# Editing a minibinder against a response regulator

The target is a response regulator from Alphaproteobacteria.

Target sequence: MVVDDSVVIRGLIGRWVDEERATAVVASHRNGRLAVEDVKRANPDVVVLDIEMPDMDGLTALPLLLKEKPGLVVIIASTLSRRNAEISLKALSLGAADYVPKPEGNSRVTTSPEFRRELIEKIISLGERARRRGQRPMSATLAMQARSASAPA

Starting binder: ESPEAQRRRNQRGMDRAMERFEREHPGADLADPEALAIFYAYLLEELPEEAARELREEIEAAQ

Structure prediction before any mutation:
Amino acid sequence: MVVDDSVVIRGLIGRWVDEERATAVVASHRNGRLAVEDVKRANPDVVVLDIEMPDMDGLTALPLLLKEKPGLVVIIASTLSRRNAEISLKALSLGAADYVPKPEGNSRVTTSPEFRRELIEKIISLGERARRRGQRPMSATLAMQARSASAPA
Amino acid sequence: ESPEAQRRRNQRGMDRAMERFEREHPGADLADPEALAIFYAYLLEELPEEAARELREEIEAAQ
């Protein structure tokens, strides 16, 4: 699930996620309120959550998302600033799984291979760890077989 | 229209704009303001009306 108030940022992240074999976009929302309303139905493994949004910001949405789906992986994606560094620490204390700094301005996001790489790597790694802990991507029979043999990855 | 169908239409518009940009301006760097302006013009043409309106507002807010 991608949550950001920028149509460009939602579209770019959505494209990057869909280009990865291991990931797919299941929902995309412009604010925290819509994300909280949809998270149970969409049932994402990972939420990419912007902080600064109108209607409901990311710090308000984060605990509500975790209430709807306990153990949900939430990655904060927000601009580098001294205030956002403090906000990012608060988000981690509220249960965010990690933080990825966005470049300032949409033009920098569109062209930052570092932001793309860091975000996609964290989505894949944290999403895989969460699925191994709390979800059954296989039938109960296959899950039992995986426990008694070597776990496939 | 459902939120999922709207998301898919928006994503198709984004993908068309990017593919058009890459085809018509191969090797162009979106860090270049002129290249970015061309890409945004393609987005305004390819996105559904509501998403295009959001983009226009986003562009105006950045000025």
């Amino acid at each position: 699930m991608v949550v950001d108030d920028s149509v460009v940022i939602r579209g770019l992240i959505g494209r990057w996620v869909d280009e990865e074999r291991a990931t797919a976009v299941v929902a995309s929302h412009r604010n925290g309120r819509l994300a909280v309303e949809d998270v149970k139905r969409a049932n994402p493994d990972v939420v990419v959550l912007d902080i600064e949004m109108p209607d409901m910001d990311g710090l308000t949405a984060l605990p509500l998302l975790l209430k709807e789906k306990p153990g949900l992986v939430v990655i904060i994606a927000s601009t580098l600033s001294r205030r956002n560094a403090e906000i990012s620490l608060k988000a981690l204390s509220l249960g965010a799984a990690d933080y990825v700094p966005k470049p300032e301005g949409n033009s920098r996001v569109t062209t930052s291979p570092e932001f793309r790489r860091e975000l996609i790597e964290k989505i894949i790694s944290l999403g895989e760890r969460a699925r191994r802990r709390g979800q059954r991507p296989m039938s109960a029979t296959l899950a039992m077989q995986a426990r008694s043999a070597s776990a496939p990855a | 229209e459902s939120p999922e169908a709207q998301r898919r239409r928006n994503q198709r518009g984004m993908d068309r704009a990017m593919e058009r940009f890459e085809r018509e301006h191969p090797g162009a760097d979106l860090a270049d303001p002129e290249a970015l302006a061309i890409f945004y013009a393609y987005l305004l043409e390819e996105l559904p009306e509501e998403a295009a309106r959001e983009l226009r507002e986003e562009i105006e807010a950045a000025q």

All structures and outcomes here are computed predictions, not measurements, and real binding may differ.

## Asp15→Asn

Does Asp15→Asn make the binder stick better? Yes, it improves predicted binding and becomes the reference, the design that edits build on. In the binder's first helix, Asp15 forms a salt bridge with target Arg15, which the neutral Asn only grazes. Binder Met18 gains contact with target Leu12, while binder Tyr40 leaves target Val8. These exchanges do not clearly explain the gain.

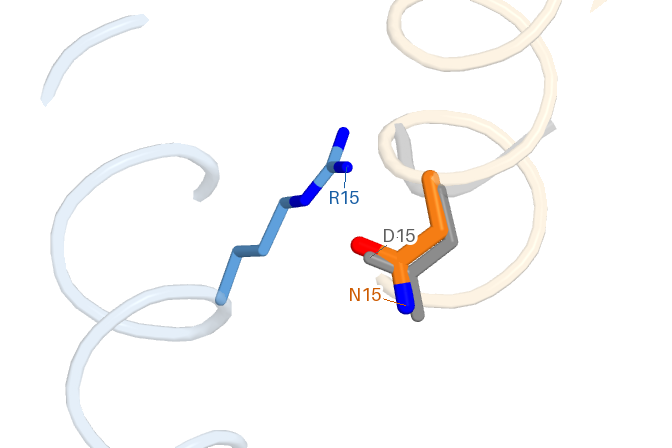
Asp15→Asn beside target Arg15, with the old side chain gray, the new one orange and target residues blue. In every panel, a dashed line is a polar contact in that particular model; a bond that most other predictions lack is treated as absent in the text.

## Leu36→Phe

How does Leu36→Phe compare with the reference? It is predicted to outperform it, and is carried forward. In the binder's second helix, Leu36 rests on target Ser107, whereas Phe also reaches Asn106 and Thr110. The broad ring probably covers this patch better. Binder Asn15 also gains a hydrogen bond to target Arg15, though binder Met18 leaves target Leu12.

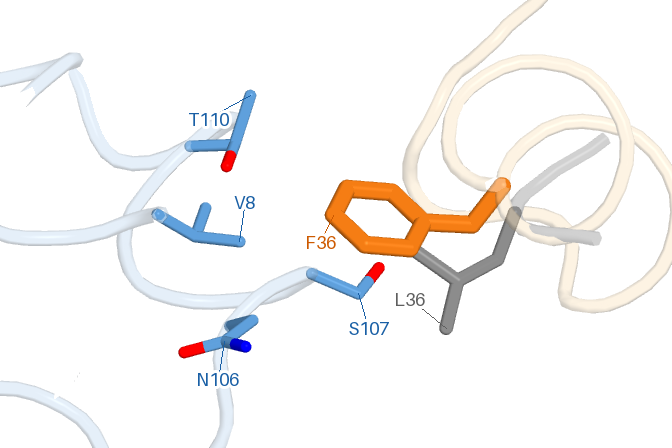
Leu36→Phe with target Val8, Asn106, Ser107 and Thr110.

## Ala31→Asp

What affinity change is expected from Ala31→Asp? A large decrease, so the reference stays. Ala31, in a binder loop, skims target Ser107 and Thr111, while Asp meets Gly105 and hydrogen-bonds to Asn106. The binder shifts, its Arg7 changes partners and its Asn15 loses the bond to target Arg15. The new bonds may come at the expense of the overall fit.

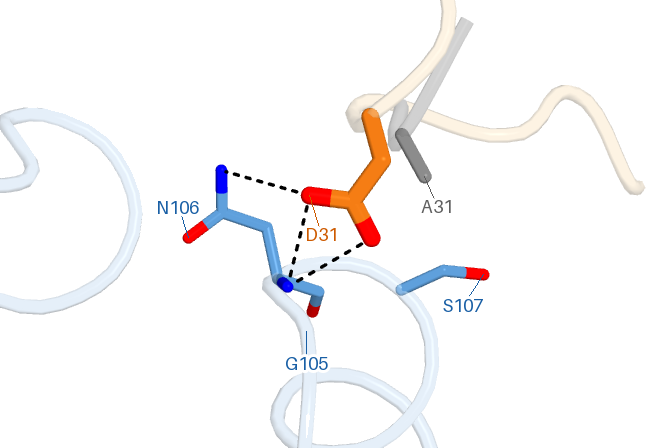
Ala31→Asp near target Gly105, Asn106 and Ser107, with the old binder overlaid on the new pose.

## Tyr40→Asn

What is Tyr40→Asn likely to do? It diminishes predicted binding and is dropped. From the second helix, Tyr40 hydrogen-bonds to target Asn106. Asn seems too short to do so and merely brushes target Val8. Binder Phe36 also loses contact with target Thr110.

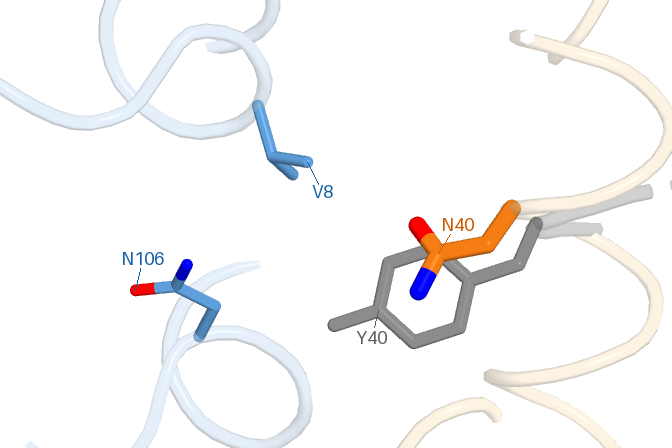
Tyr40→Asn with target Val8 and Asn106.

## Leu43→Phe

Does Leu43→Phe tighten binding? No, predicted binding stays roughly where it was, and Leu remains. This second-helix residue hardly reaches target Val8, while Phe lies against both Val7 and Val8. Extra hydrophobic contact evidently need not bring a gain.

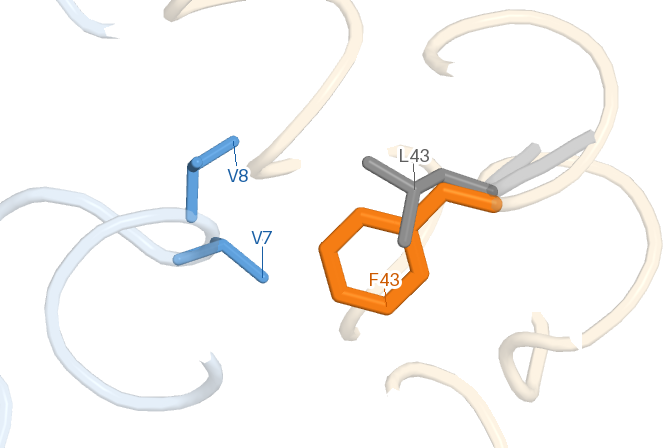
Leu43→Phe with target Val7 and Val8.

## Gln11→Leu

How does Gln11→Leu measure up to the reference? It falls far short in predicted affinity and is discarded. In the first helix, Gln11 hydrogen-bonds to the backbone of target Gly11 and sits against Gly14. Leu cannot make that bond and instead meets the target's charged Arg15 and Asp18, probably poor company for a hydrophobic side chain.

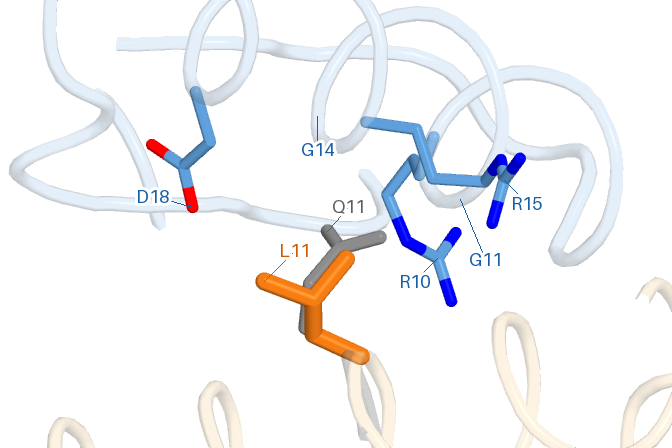
Gln11→Leu with target Gly11, Gly14, Arg15 and Asp18.

## Asn15→Gln

What should we expect from Asn15→Gln? A large decrease in computed affinity, so Asn stays. Both amides hydrogen-bond to target Arg15, but with the longer Gln, binder Gln11 loses contact with target Gly14. That hints at a disturbed fit without fully explaining the drop.

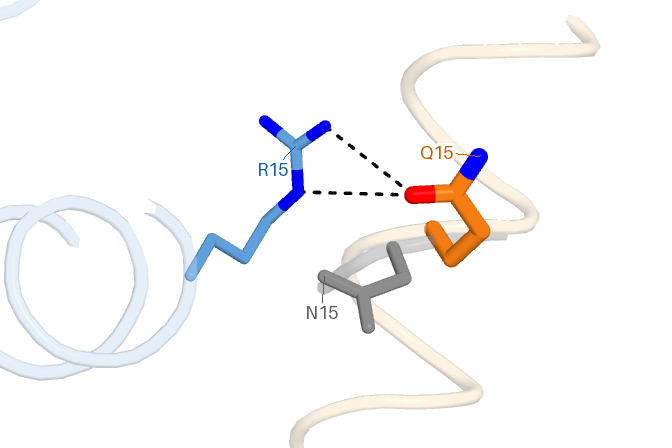
Asn15→Gln beside target Arg15.

## Gln11→Arg and Asn15→Asp

What are Gln11→Arg and Asn15→Asp likely to do together? They greatly diminish predicted binding, and neither is kept. The new Arg forms a salt bridge with target Asp18, and the new Asp forms one with target Arg15. These apparently cannot replace the amides' hydrogen bonds to target Gly11 and Arg15, though each edit's share is uncertain.

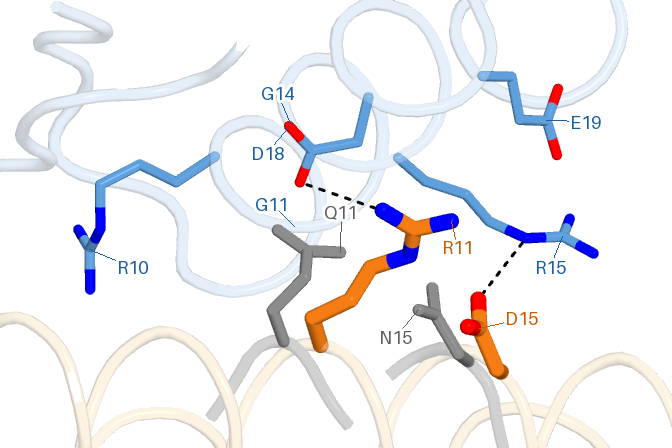
Gln11→Arg and Asn15→Asp with target Gly11, Gly14, Arg15 and Asp18.

## Gln11→Ser and Phe36→His

Do Gln11→Ser and Phe36→His help the binder stick? No, predicted binding is far worse, and the reference stands. The variant cannot be placed reliably, so its contacts are unknown. Ser may be too short to reach target Gly11, and His may cover the Ser107 patch less well, but neither edit can be singled out.

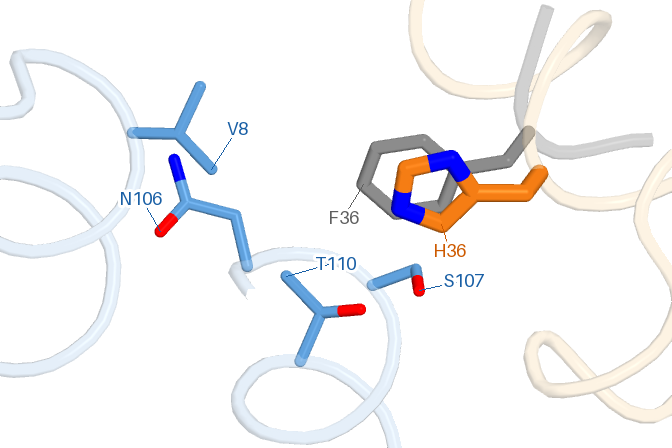
Phe36→His with target Val8, Asn106, Ser107 and Thr110.

## Glu22→Gln

How does Glu22→Gln compare with the reference? It matches it closely in predicted affinity and is not adopted. Both side chains only graze target Arg15 from the first helix, so the charge here appears to matter little.

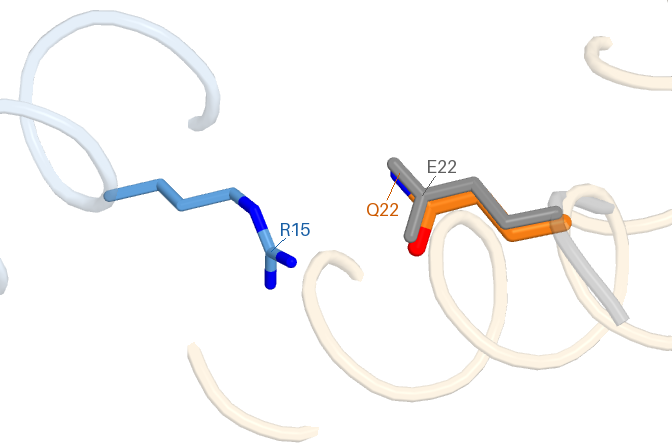
Glu22→Gln beside target Arg15.

## Gln11→Arg and Ala31→Asp

What affinity change is expected from Gln11→Arg with Ala31→Asp? A large decrease, and both are dropped. The pair removes the amide that bonds to target Gly11 and adds a charge near target Ser107. No dependable binding arrangement emerges to explain the loss, although Ala31→Asp already fares badly alone.

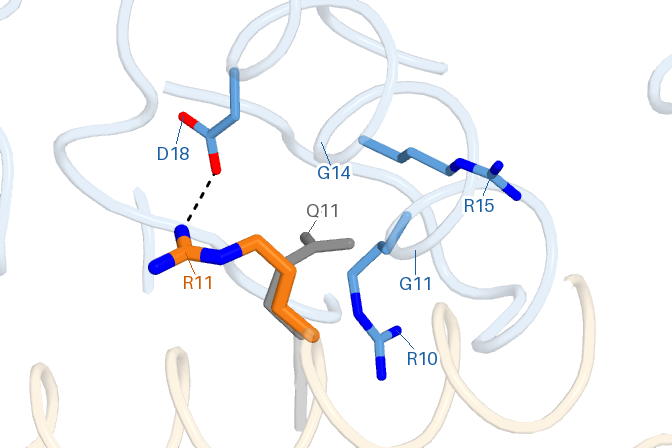
Gln11→Arg with target Gly11, Gly14, Arg15 and Asp18.

## Glu54→Pro

What is Glu54→Pro likely to do? It sharply diminishes modelled binding, so Glu stays. In the third helix, Glu54 touches target Val7 and forms salt bridges with Arg10 and Arg30. The variant's placement is uncertain. Proline removes the charge and tends to break helices, and either could be responsible.

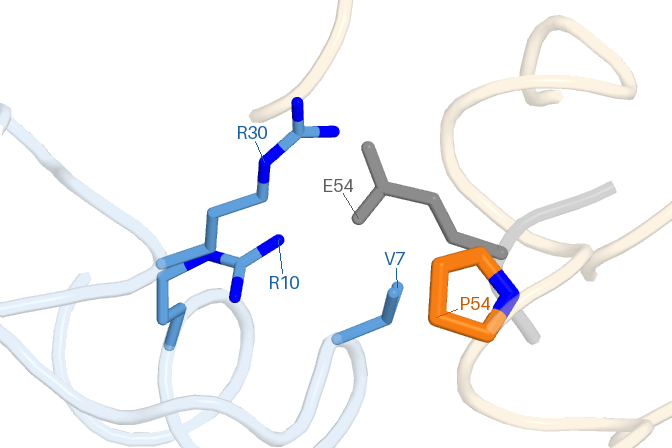
Glu54→Pro overlaid on the earlier pose, with target Val7, Arg10 and Arg30.

## Glu19→Trp

Does Glu19→Trp strengthen binding? No, it makes predicted binding far worse and is set aside. At this first-helix position, Glu and Trp alike scarcely meet target Arg15, so the contacts leave the loss unexplained.

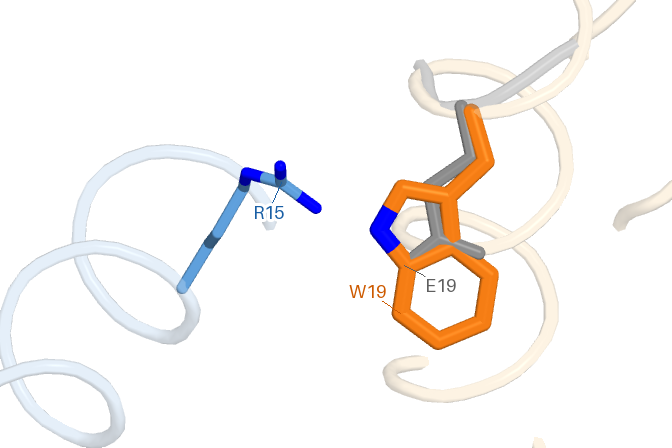
Glu19→Trp beside target Arg15.

## Met18→Leu

How does Met18→Leu fare against the reference? It is predicted to match it closely, and Met remains. Both residues lean on target Arg15 from the first helix, suggesting that a similarly sized hydrophobic side chain does the same job.

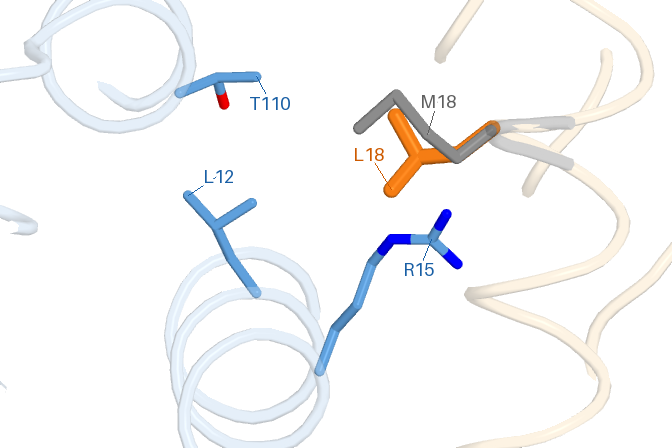
Met18→Leu with target Leu12, Arg15 and Thr110.

## Asn15→Arg and Glu58→His

What should we expect from Asn15→Arg with Glu58→His? A large decrease in computed affinity, leaving the reference unchanged. In the third helix, Glu58 hydrogen-bonds to target Ser6, Asn106 and the Val7 backbone. His may break this network, while the new Arg may repel target Arg15, Asn's former partner. With two edits and no trustworthy pose, both ideas remain guesses.

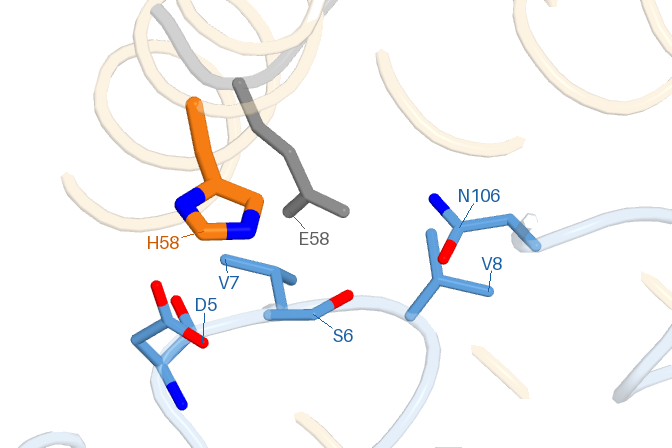
Glu58→His overlaid on the earlier pose, with target Ser6, Val7 and Asn106.

## Arg7→Met and Met14→Phe

What are Arg7→Met and Met14→Phe likely to do? They enhance predicted binding, and both first-helix edits are carried forward. Met7 gives up Arg's hydrogen bond to the target's Val25 backbone but keeps contact with Val25, Ala27 and Ser28 and adds Val26. Where Met14 touches only target Gly11, Phe also reaches Val8, Leu12 and Arg15, plausibly filling the room that glycine leaves. The credit belongs to the pair.

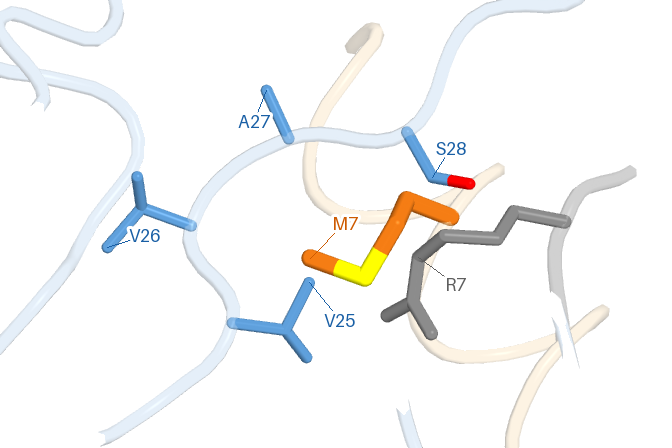
Arg7→Met with target Val25, Val26, Ala27 and Ser28.

## Phe36→Tyr

Does Phe36→Tyr make the binder hold tighter? No, predicted binding is about the same, and Phe stays. Tyr keeps the ring's contacts and adds hydrogen bonds to target Thr110 and the Asn106 backbone. These may only repay the cost of taking its hydroxyl out of water.

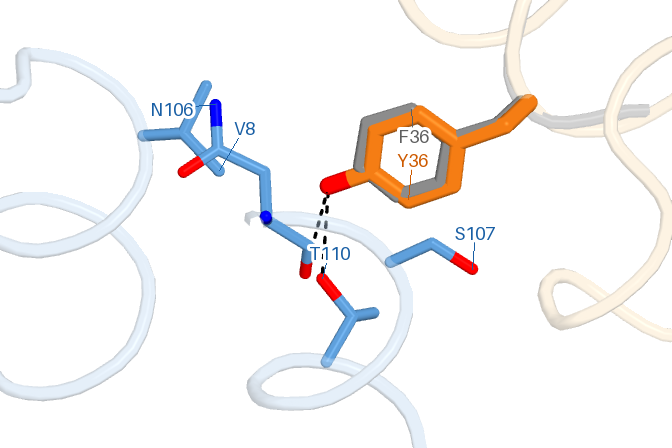
Phe36→Tyr with target Val8, Asn106, Ser107 and Thr110.

## Leu30→Ala and Leu55→Ile

How does Leu30→Ala with Leu55→Ile compare with the reference? It falls far short in predicted affinity and is not kept. With Ala30, the binder's loop loses a backbone hydrogen bond to target Ser107, while Ile55 in the third helix still rests on target Val7. Binder Asn15 loses its bond to target Arg15, though binder Glu57 gains a salt bridge with target Arg30. A loosened loop is plausible, but either edit could contribute.

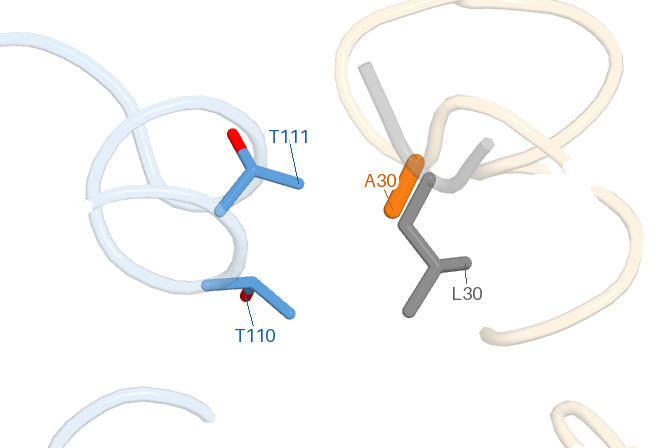
Leu30→Ala with target Thr110 and Thr111.

## The resulting design

The best design carries Arg7→Met, Met14→Phe, Asp15→Asn and Leu36→Phe. Its interface is modelled confidently, and it is predicted to bind far better than the start.

Final binder: ESPEAQMRRNQRGFNRAMERFEREHPGADLADPEAFAIFYAYLLEELPEEAARELREEIEAAQ

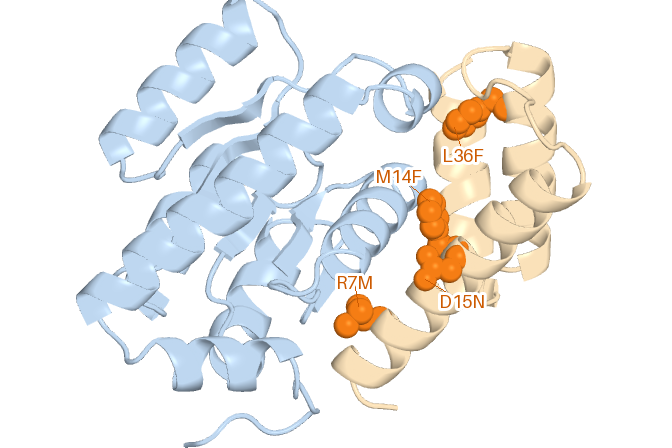
The final complex, with the target pale blue, the binder pale orange and the changed side chains as orange spheres.

## What this target wants

Along the binder's first helix, the predictions favor Gln11 reaching the backbone of target Gly11, and the short amide Asn15 facing target Arg15. They also favor the hydrophobic pair of Met7, against target Val25 to Ser28, and Phe14, over target Gly11. Met or Leu serves at binder position 18.

In the second helix, they favor Phe or Tyr at position 36, covering target Asn106, Ser107 and Thr110, with binder Tyr40 bonding to target Asn106. The third helix offers Glu54 to target Arg10 and Arg30, and Glu58 to target Ser6 and Asn106, although no trial isolates either charge.

The predictions argue against replacing binder Gln11, lengthening Asn15, putting Trp at 19, Asp at 31 or Pro at 54, and combining Ala30 with Ile55. Added hydrogen bonds or salt bridges do not guarantee better predicted binding, especially when they displace existing contacts.